Substitutions in a nanobody designed against a CHC2-type zinc finger protein

Our target is a zinc finger CHC2-type domain-containing protein from Anaerobutyricum hallii.

The target sequence, which may be one domain of the protein: MLLFNDEDKRELLEEVSIYNVCDFLGIEYQNAGCRKSILCPDHLNHNDQHYGSCFIYENTNTAHCFVCNKSFDTIDLLRLNGYGYYDALCQLANLSGSLSRFEKQPDKNNFGYPT

The starting nanobody, numbered sequentially along the chain: QVQLVESGGGLVQAGGSLRLSCAASGFTLSDYDGAWYRQAPGKEREWVAAINPGGSGARYADSVKGRFTISRDNAKNTVYLQMNSLKPEDTAVYYCNVYKAILLGRSISYWGQGTQVTVSA

Backbone model:
Amino acid sequence: MLLFNDEDKRELLEEVSIYNVCDFLGIEYQNAGCRKSILCPDHLNHNDQHYGSCFIYENTNTAHCFVCNKSFDTIDLLRLNGYGYYDALCQLANLSGSLSRFEKQPDKNNFGYPT
Amino acid sequence: QVQLVESGGGLVQAGGSLRLSCAASGFTLSDYDGAWYRQAPGKEREWVAAINPGGSGARYADSVKGRFTISRDNAKNTVYLQMNSLKPEDTAVYYCNVYKAILLGRSISYWGQGTQVTVSA
């Protein structure tokens, strides 16, 4: 069973490139000067028809939509595409290529037990 | 004291031009995206334009493409909006915004107090 403490979550947010998550989800990105742009991933809030409002910030591994005035990390992208919070962490761990790092014995500070 | 101050607004006839300036004080703009928004009375604020920290990647709302140009001068700590071929529907308060992403889904954003642009028929 995969378990994630706060440091594990921070590491996954930093280590798994937003581009890898975009590729996994089928989110296309285009050149926009020194950045890449995507269609706004919050389809319920903004039906973005143009690559011009949502940009990837590589140094922070996030996207920001200027129309929605919202930022999205890799967990947010997965959750907007049907993943629950735990399942999003599991998918980031899978994309990291290092699942064994998160296969932990439960303790009083972690949620859940191995099955 | 961190501040953004917009200037260059005013009254202009349709077809005219204005140049808005957004000067930053108390911090350095060079790490921030620059952006312009506008809000007409009784309407929601809408995004107008944005520009990357280095001055590349200018982007525009469809309603202003080809008429407005965003630019920046990092040495002067200032973002600009050149507005050409102005229409009465461009009448609004124009707000400068700057944005910087930081880790863990947080951001730093500052807003100016706005400058009025009025375009008469």
């Amino acid at each position: 069973m995969l378990l994630f403490n706060d440091e594990d979550k921070r590491e996954l947010l930093e280590e798994v490139s937003i581009y890898n998550v975009c590729d996994f989800l089928g989110i296309e990105y285009q050149n926009a000067g020194c950045r890449k742009s995507i269609l706004c991933p919050d389809h319920l809030n903004h039906n973005d028809q143009h690559y011009g409002s949502c940009f990837i910030y590589e140094n922070t591994n996030t996207a920001h939509c200027f129309v929605c005035n919202k930022s999205f990390d890799t967990i947010d992208l997965l959750r907007l595409n049907g993943y629950g919070y735990y399942d999003a962490l599991c998918q980031l761990a899978n994309l990291s290529g290092s699942l064994s790092r998160f296969e932990k014995q439960p303790d009083k500070n972690n949620f859940g037990y191995p099955t | 004291q961190v501040q953004l101050v917009e200037s260059g607004g005013g009254l202009v006839q349709a077809g005219g031009s204005l140049r808005l300036s957004c000067a930053a004080s108390g911090f350095t703009l060079s790490d921030y995206d620059g952006a312009w928004y506008r809000q007409a009375p009784g309407k929601e604020r809408e995004w107008v334009a944005a520009i990357n920290p280095g001055g590349s990647g200018a982007r525009y709302a469809d309603s202003v493409k080809g008429r407005f140009t965003i630019s920046r001068d990092n040495a002067k700590n200032t973002v600009y909006l050149q507005m050409n071929s102005l229409k009465p529907e461009d009448t609004a308060v124009y707000y400068c915004n700057v944005y910087k992403a930081i880790l863990l889904g947080r951001s730093i954003s500052y807003w100016g107090q706005g400058t009025q642009v009025t375009v008469s028929a």

All the structures and effects we discuss come from computation, and none has been measured by experiment.

We begin with Y99S, in the nanobody's CDR3, and this candidate is predicted to bind far more weakly than the starting design. Tyr99 rests against the target's Tyr57, His64 and Phe66, and hydrogen bonds to its His64 and Ser71. Serine keeps a hydroxyl but has neither the ring nor the reach, which probably explains why the candidate cannot be placed reliably on the target.

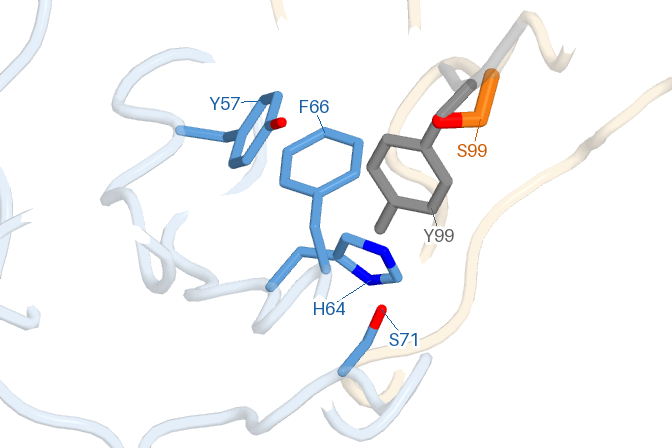
Y99S laid onto the starting pose near the target's Tyr57, His64, Phe66 and Ser71, with the old side chain gray, the new one orange and target residues blue. Each close-up shows one of several predicted models, with close polar atoms joined by dashes; a bond that most other predictions lack is treated as absent in the text.

Our next candidate, I102F, also in CDR3, ranks worse. Ile102 only grazes the target's Thr60, yet with phenylalanine the binding mode becomes uncertain. So marginal a contact does not explain the loss.

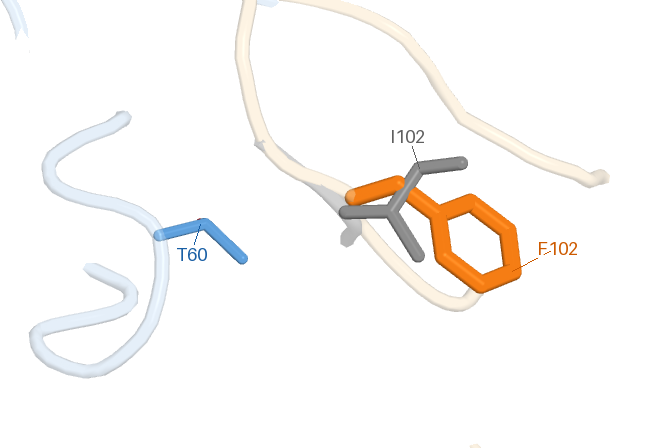
I102F beside the target's Thr60.

With Y99R, we expect a much weaker binder, and no dependable complex emerges. Arginine has length and hydrogen bond donors, but a flexible, charged chain is presumably a poor replacement for a ring among the target's Tyr57, His64 and Phe66.

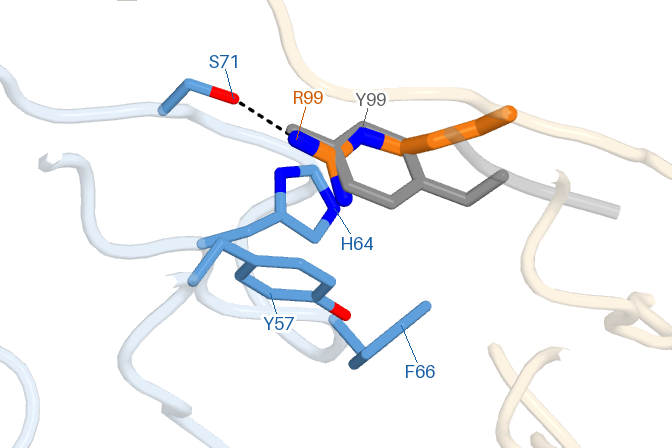
Y99R with the target's Tyr57, His64, Phe66 and Ser71.

Now take D33Q, in CDR1, together with Y99S. The pair ranks far worse. The nanobody's Asp33 forms a salt bridge with the target's Arg35, hydrogen bonds to its Tyr57, and lies against both Tyr57 and Phe66. Glutamine removes the charge, and the candidate finds no convincing position. Since Y99S alone already does that, we cannot tell what glutamine contributes.

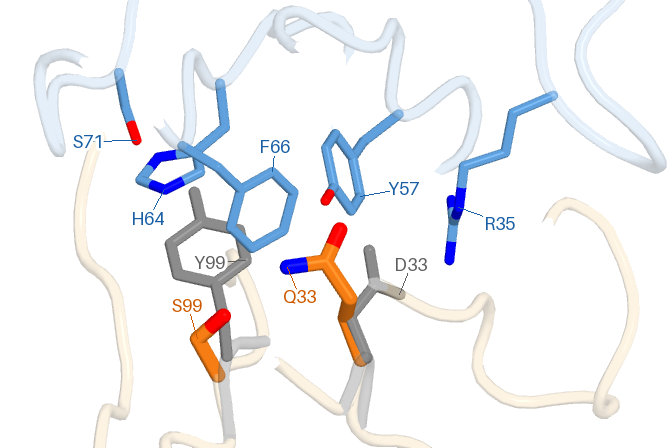
D33Q and Y99S laid onto the starting pose, with the target's Arg35, Tyr57, His64, Phe66 and Ser71.

Y99H is predicted to diminish binding sharply, again leaving the placement unresolved. Histidine is aromatic, but it is smaller and more polar than tyrosine. In this sequence it may cover too little of the target's aromatic patch and fall short of its Ser71.

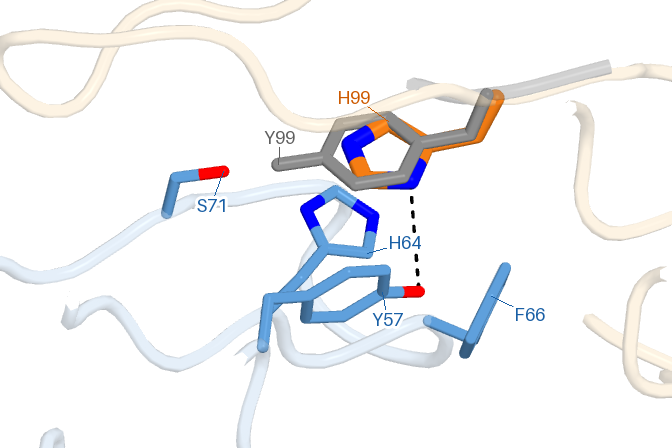
Y99H with the target's Tyr57, His64, Phe66 and Ser71.

Returning to CDR1, D33Y is expected to be a far weaker binder. We have no trustworthy model of its contacts, but tyrosine gives up the charge that pairs with the target's Arg35, and it likely crowds the space beside the target's Tyr57 and Phe66.

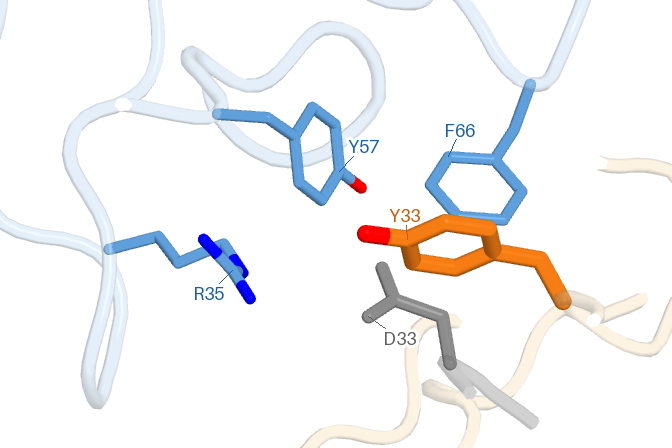
D33Y near the target's Arg35, Tyr57 and Phe66.

The next candidate combines S56T in CDR2 with L103R in CDR3, and it ranks better. Threonine, like the serine before it, only brushes the target's Gly33 and Cys34. Leu103 sits against the target's Thr60, while arginine makes less contact there. These contacts offer no clear reason for the gain, and we cannot credit either substitution separately. We carry both forward as the parent sequence, the best design so far.

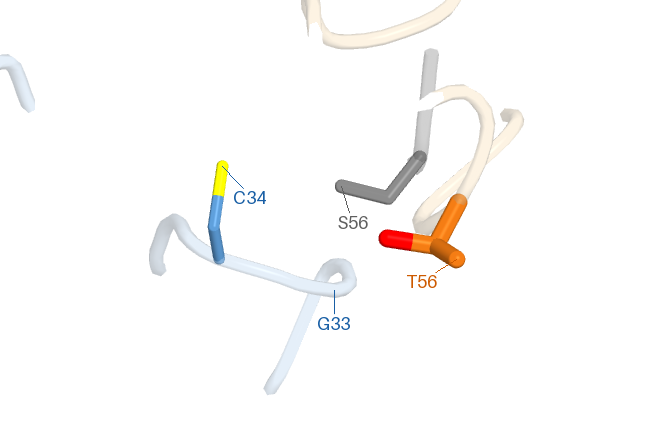
S56T beside the target's Gly33 and Cys34.

On that parent sequence, D33E is predicted to bind much more weakly, with no settled pose. Glutamate keeps the negative charge and adds just one methylene group. I infer that charge alone is insufficient, and that the short reach of aspartate matters for fitting beside the target's Arg35, Tyr57 and Phe66.

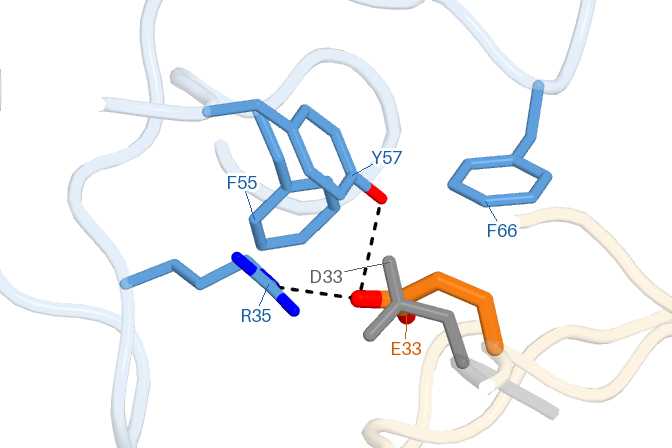
D33E among the target's Arg35, Phe55, Tyr57 and Phe66.

Next come N52I and P53D, both in CDR2, which together rank about level with the parent sequence. Asn52 hydrogen bonds to the backbone of the target's Ala32 and touches its Cys34; isoleucine trades these for contact with the target's Arg35 and Phe55. Asp53 lies against the target's Cys34 and hydrogen bonds to its backbone, where proline made only glancing contact. Elsewhere, the nanobody's Asp33 loses touch with the target's Phe66, and its Leu104 with the target's Leu13. Gains and losses may cancel, and we keep neither substitution.

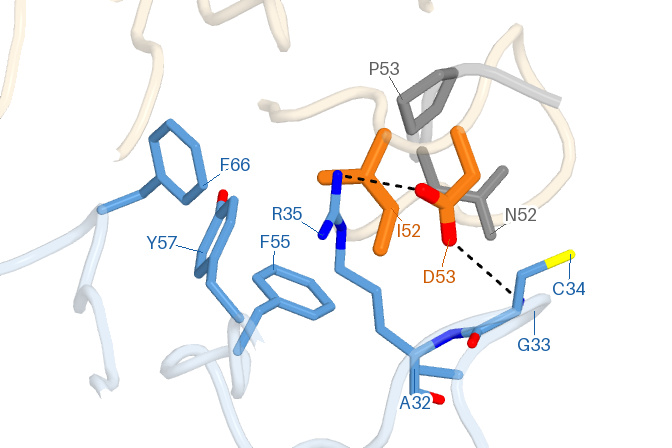
N52I and P53D with the target's Ala32, Gly33, Cys34, Arg35, Phe55, Tyr57 and Phe66.

A101R, in CDR3, ranks far worse. Ala101 nestles against the target's Tyr57 and Thr60, and its backbone hydrogen bonds to the target's Asn59. Arginine yields no reliable complex, which suggests that the loop runs too close to the target here for a long, charged side chain.

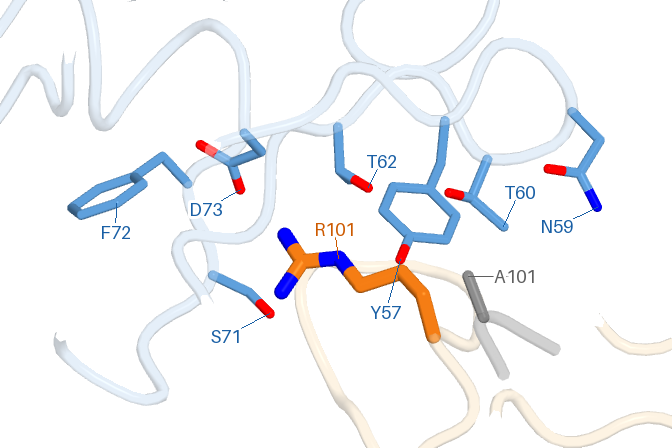
A101R with the target's Tyr57, Asn59, Thr60, Thr62, Ser71, Phe72 and Asp73.

Pairing R59L in CDR2 with Y99H leaves predicted binding essentially unchanged. The nanobody's Arg59 hydrogen bonds to the backbone of the target's Asn31 and Tyr51, and touches its Ala32, Gly52 and Phe55. Leucine gives up those bonds and settles against the target's Ser53, Cys54, Phe55 and Phe66. His99 retains the target's Tyr57 and His64 as neighbors but loses Phe66 and the bond to Ser71.

Recall how costly Y99H was alone. Leucine may compensate by covering the target's Phe66, although the parent sequence has also changed since then, so we cannot be sure. Neither substitution goes forward.

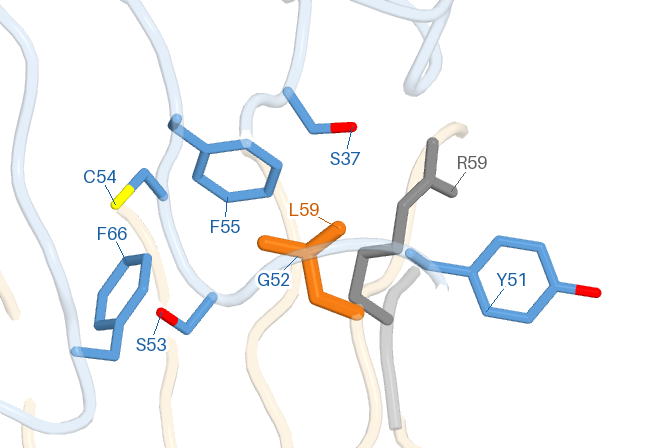
R59L with the target's Ser37, Tyr51, Gly52, Ser53, Cys54, Phe55 and Phe66.

For A50K, in CDR2, the prediction is a far weaker binder. The methyl group of Ala50 sits against the target's Phe66, as do the nanobody's Ala35 and Trp47. Lysine would probably push bulk and charge into that snug, nonpolar space, and the resulting pose is too uncertain to interpret.

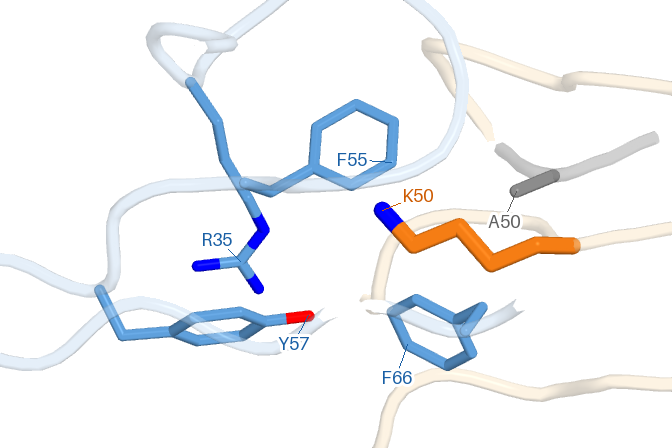
A50K near the target's Arg35, Phe55, Tyr57 and Phe66.

D33W together with T56N is predicted to diminish binding greatly, and the nanobody has no well-defined placement. Tryptophan replaces the aspartate that engages the target's Arg35 and Tyr57, while asparagine replaces a threonine that merely skims its Gly33 and Cys34. Given D33Y and D33E, I suspect the tryptophan, but this candidate does not separate the two.

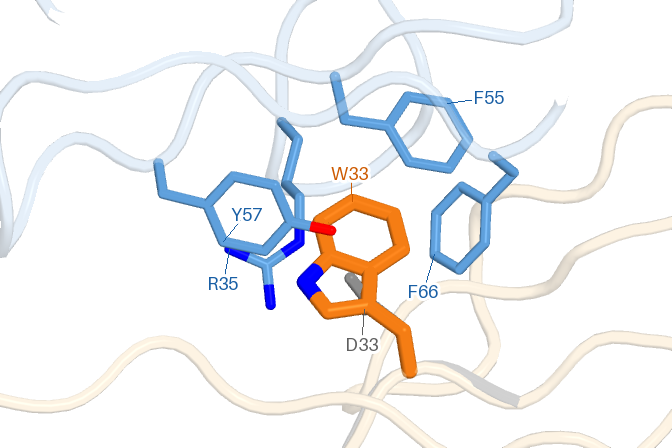
D33W laid onto the parent sequence's pose, with the target's Arg35, Phe55, Tyr57 and Phe66.

Now consider N52L, which is predicted to bind more tightly. Leucine keeps asparagine's contact with the target's Cys34 and adds its Arg35 and Phe55. The hydrogen bond to the backbone of the target's Ala32 goes, as does the one from the nanobody's Arg59 to the backbone of the target's Tyr51. The extra nonpolar contact seems to outweigh both. Isoleucine also reached Arg35 and Phe55, though not Cys34, but it came with P53D, so the comparison is imperfect. Leu52 joins the parent sequence.

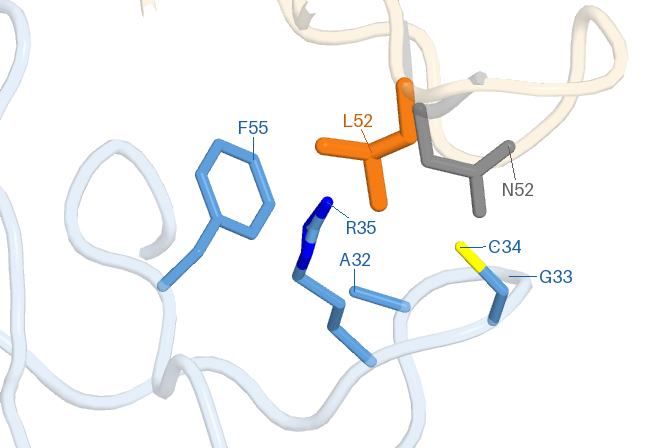
N52L with the target's Ala32, Gly33, Cys34, Arg35 and Phe55.

G54D in CDR2, combined with S107P in CDR3, is predicted to boost binding. Neither original residue has a lasting contact with the target. Asp54 now leans on the target's Cys34, and Pro107 just reaches its Ser71. Elsewhere, the nanobody's Leu52 meets the target's Gly33, Thr56 hydrogen bonds to the backbone of the target's Cys34, and Leu104 reaches the target's Arg10, while Ala101 loses its backbone bond to the target's Asn59. Replacing glycine and introducing proline can both restrict a loop, so the loops may be settling differently. We cannot divide the credit, and both enter the parent sequence.

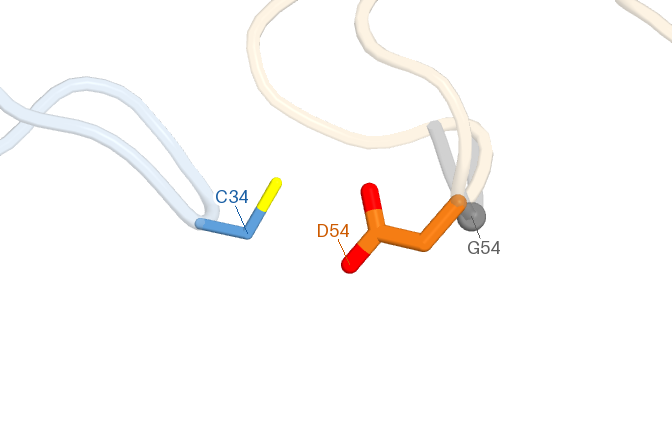
G54D beside the target's Cys34.

Here is P53D on its own, and it is expected to be a stronger binder than the parent sequence. Pro53 now simply rests against the target's Arg35, whereas aspartate forms a salt bridge with it. That pairing plausibly outweighs the lost contact between the nanobody's Leu52 and the target's Gly33. Alongside N52I, the same aspartate engaged the target's Cys34 instead, so its role appears to depend on the surrounding loop. We keep it.

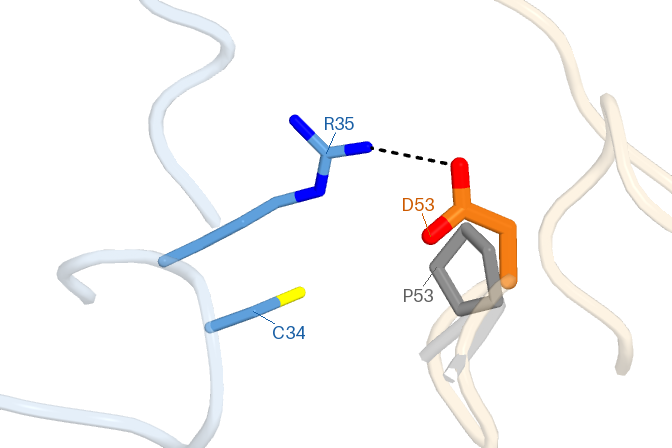
P53D with the target's Cys34 and Arg35.

That gives us the best design overall, which carries N52L, P53D, G54D, S56T, L103R and S107P. It ranks far better than the start, and its interface is predicted with confidence.

Its sequence is: QVQLVESGGGLVQAGGSLRLSCAASGFTLSDYDGAWYRQAPGKEREWVAAILDDGTGARYADSVKGRFTISRDNAKNTVYLQMNSLKPEDTAVYYCNVYKAIRLGRPISYWGQGTQVTVSA

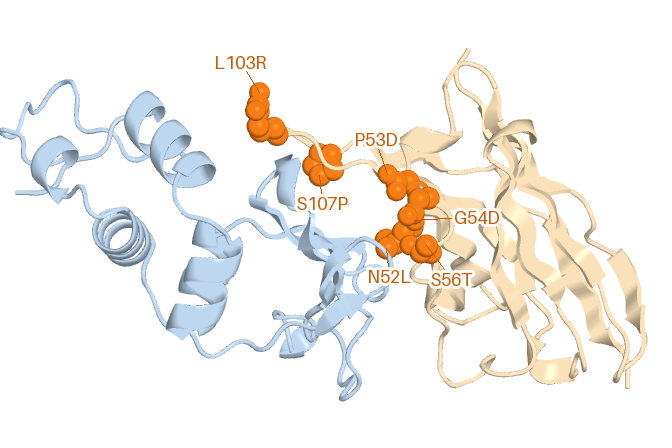
The whole final complex, with the target pale blue, the nanobody pale orange and the side chains that differ from the start as orange spheres.

So what does this target want from a binder? The predictions favor a close fit around its Tyr57, His64 and Phe66. Tyrosine at nanobody position 99 spans all three and hydrogen bonds to the target's Ser71. Small alanines at nanobody positions 35 and 50, along with framework Trp47, surround Phe66, and framework Tyr37 hydrogen bonds to its backbone. Alanine also suits nanobody position 101, against the target's Tyr57 and Thr60. At nanobody position 33 the preference is aspartate, which in the final model still hydrogen bonds to the target's Tyr57, although the salt bridge with its Arg35 now comes from Asp53.

Along the target's Gly33, Cys34, Arg35 and Phe55, the predictions favor a CDR2 with nonpolar leucine at 52 and acidic aspartate at 53, supported by Asp54, Thr56 and Arg59. At the target's helix, the nanobody's Arg103 ends up in a salt bridge with Glu14, and its Leu104 covers Arg10, Leu13 and Glu14, though neither was tested alone.

As for what to avoid in the nanobody, the predictions argue against longer or bulkier residues at 33, long charged ones at 50 and 101, phenylalanine at 102, and replacing Tyr99 without some compensating change. They favor preserving the core around the target's aromatic patch and adding contacts at its edges, especially through CDR2.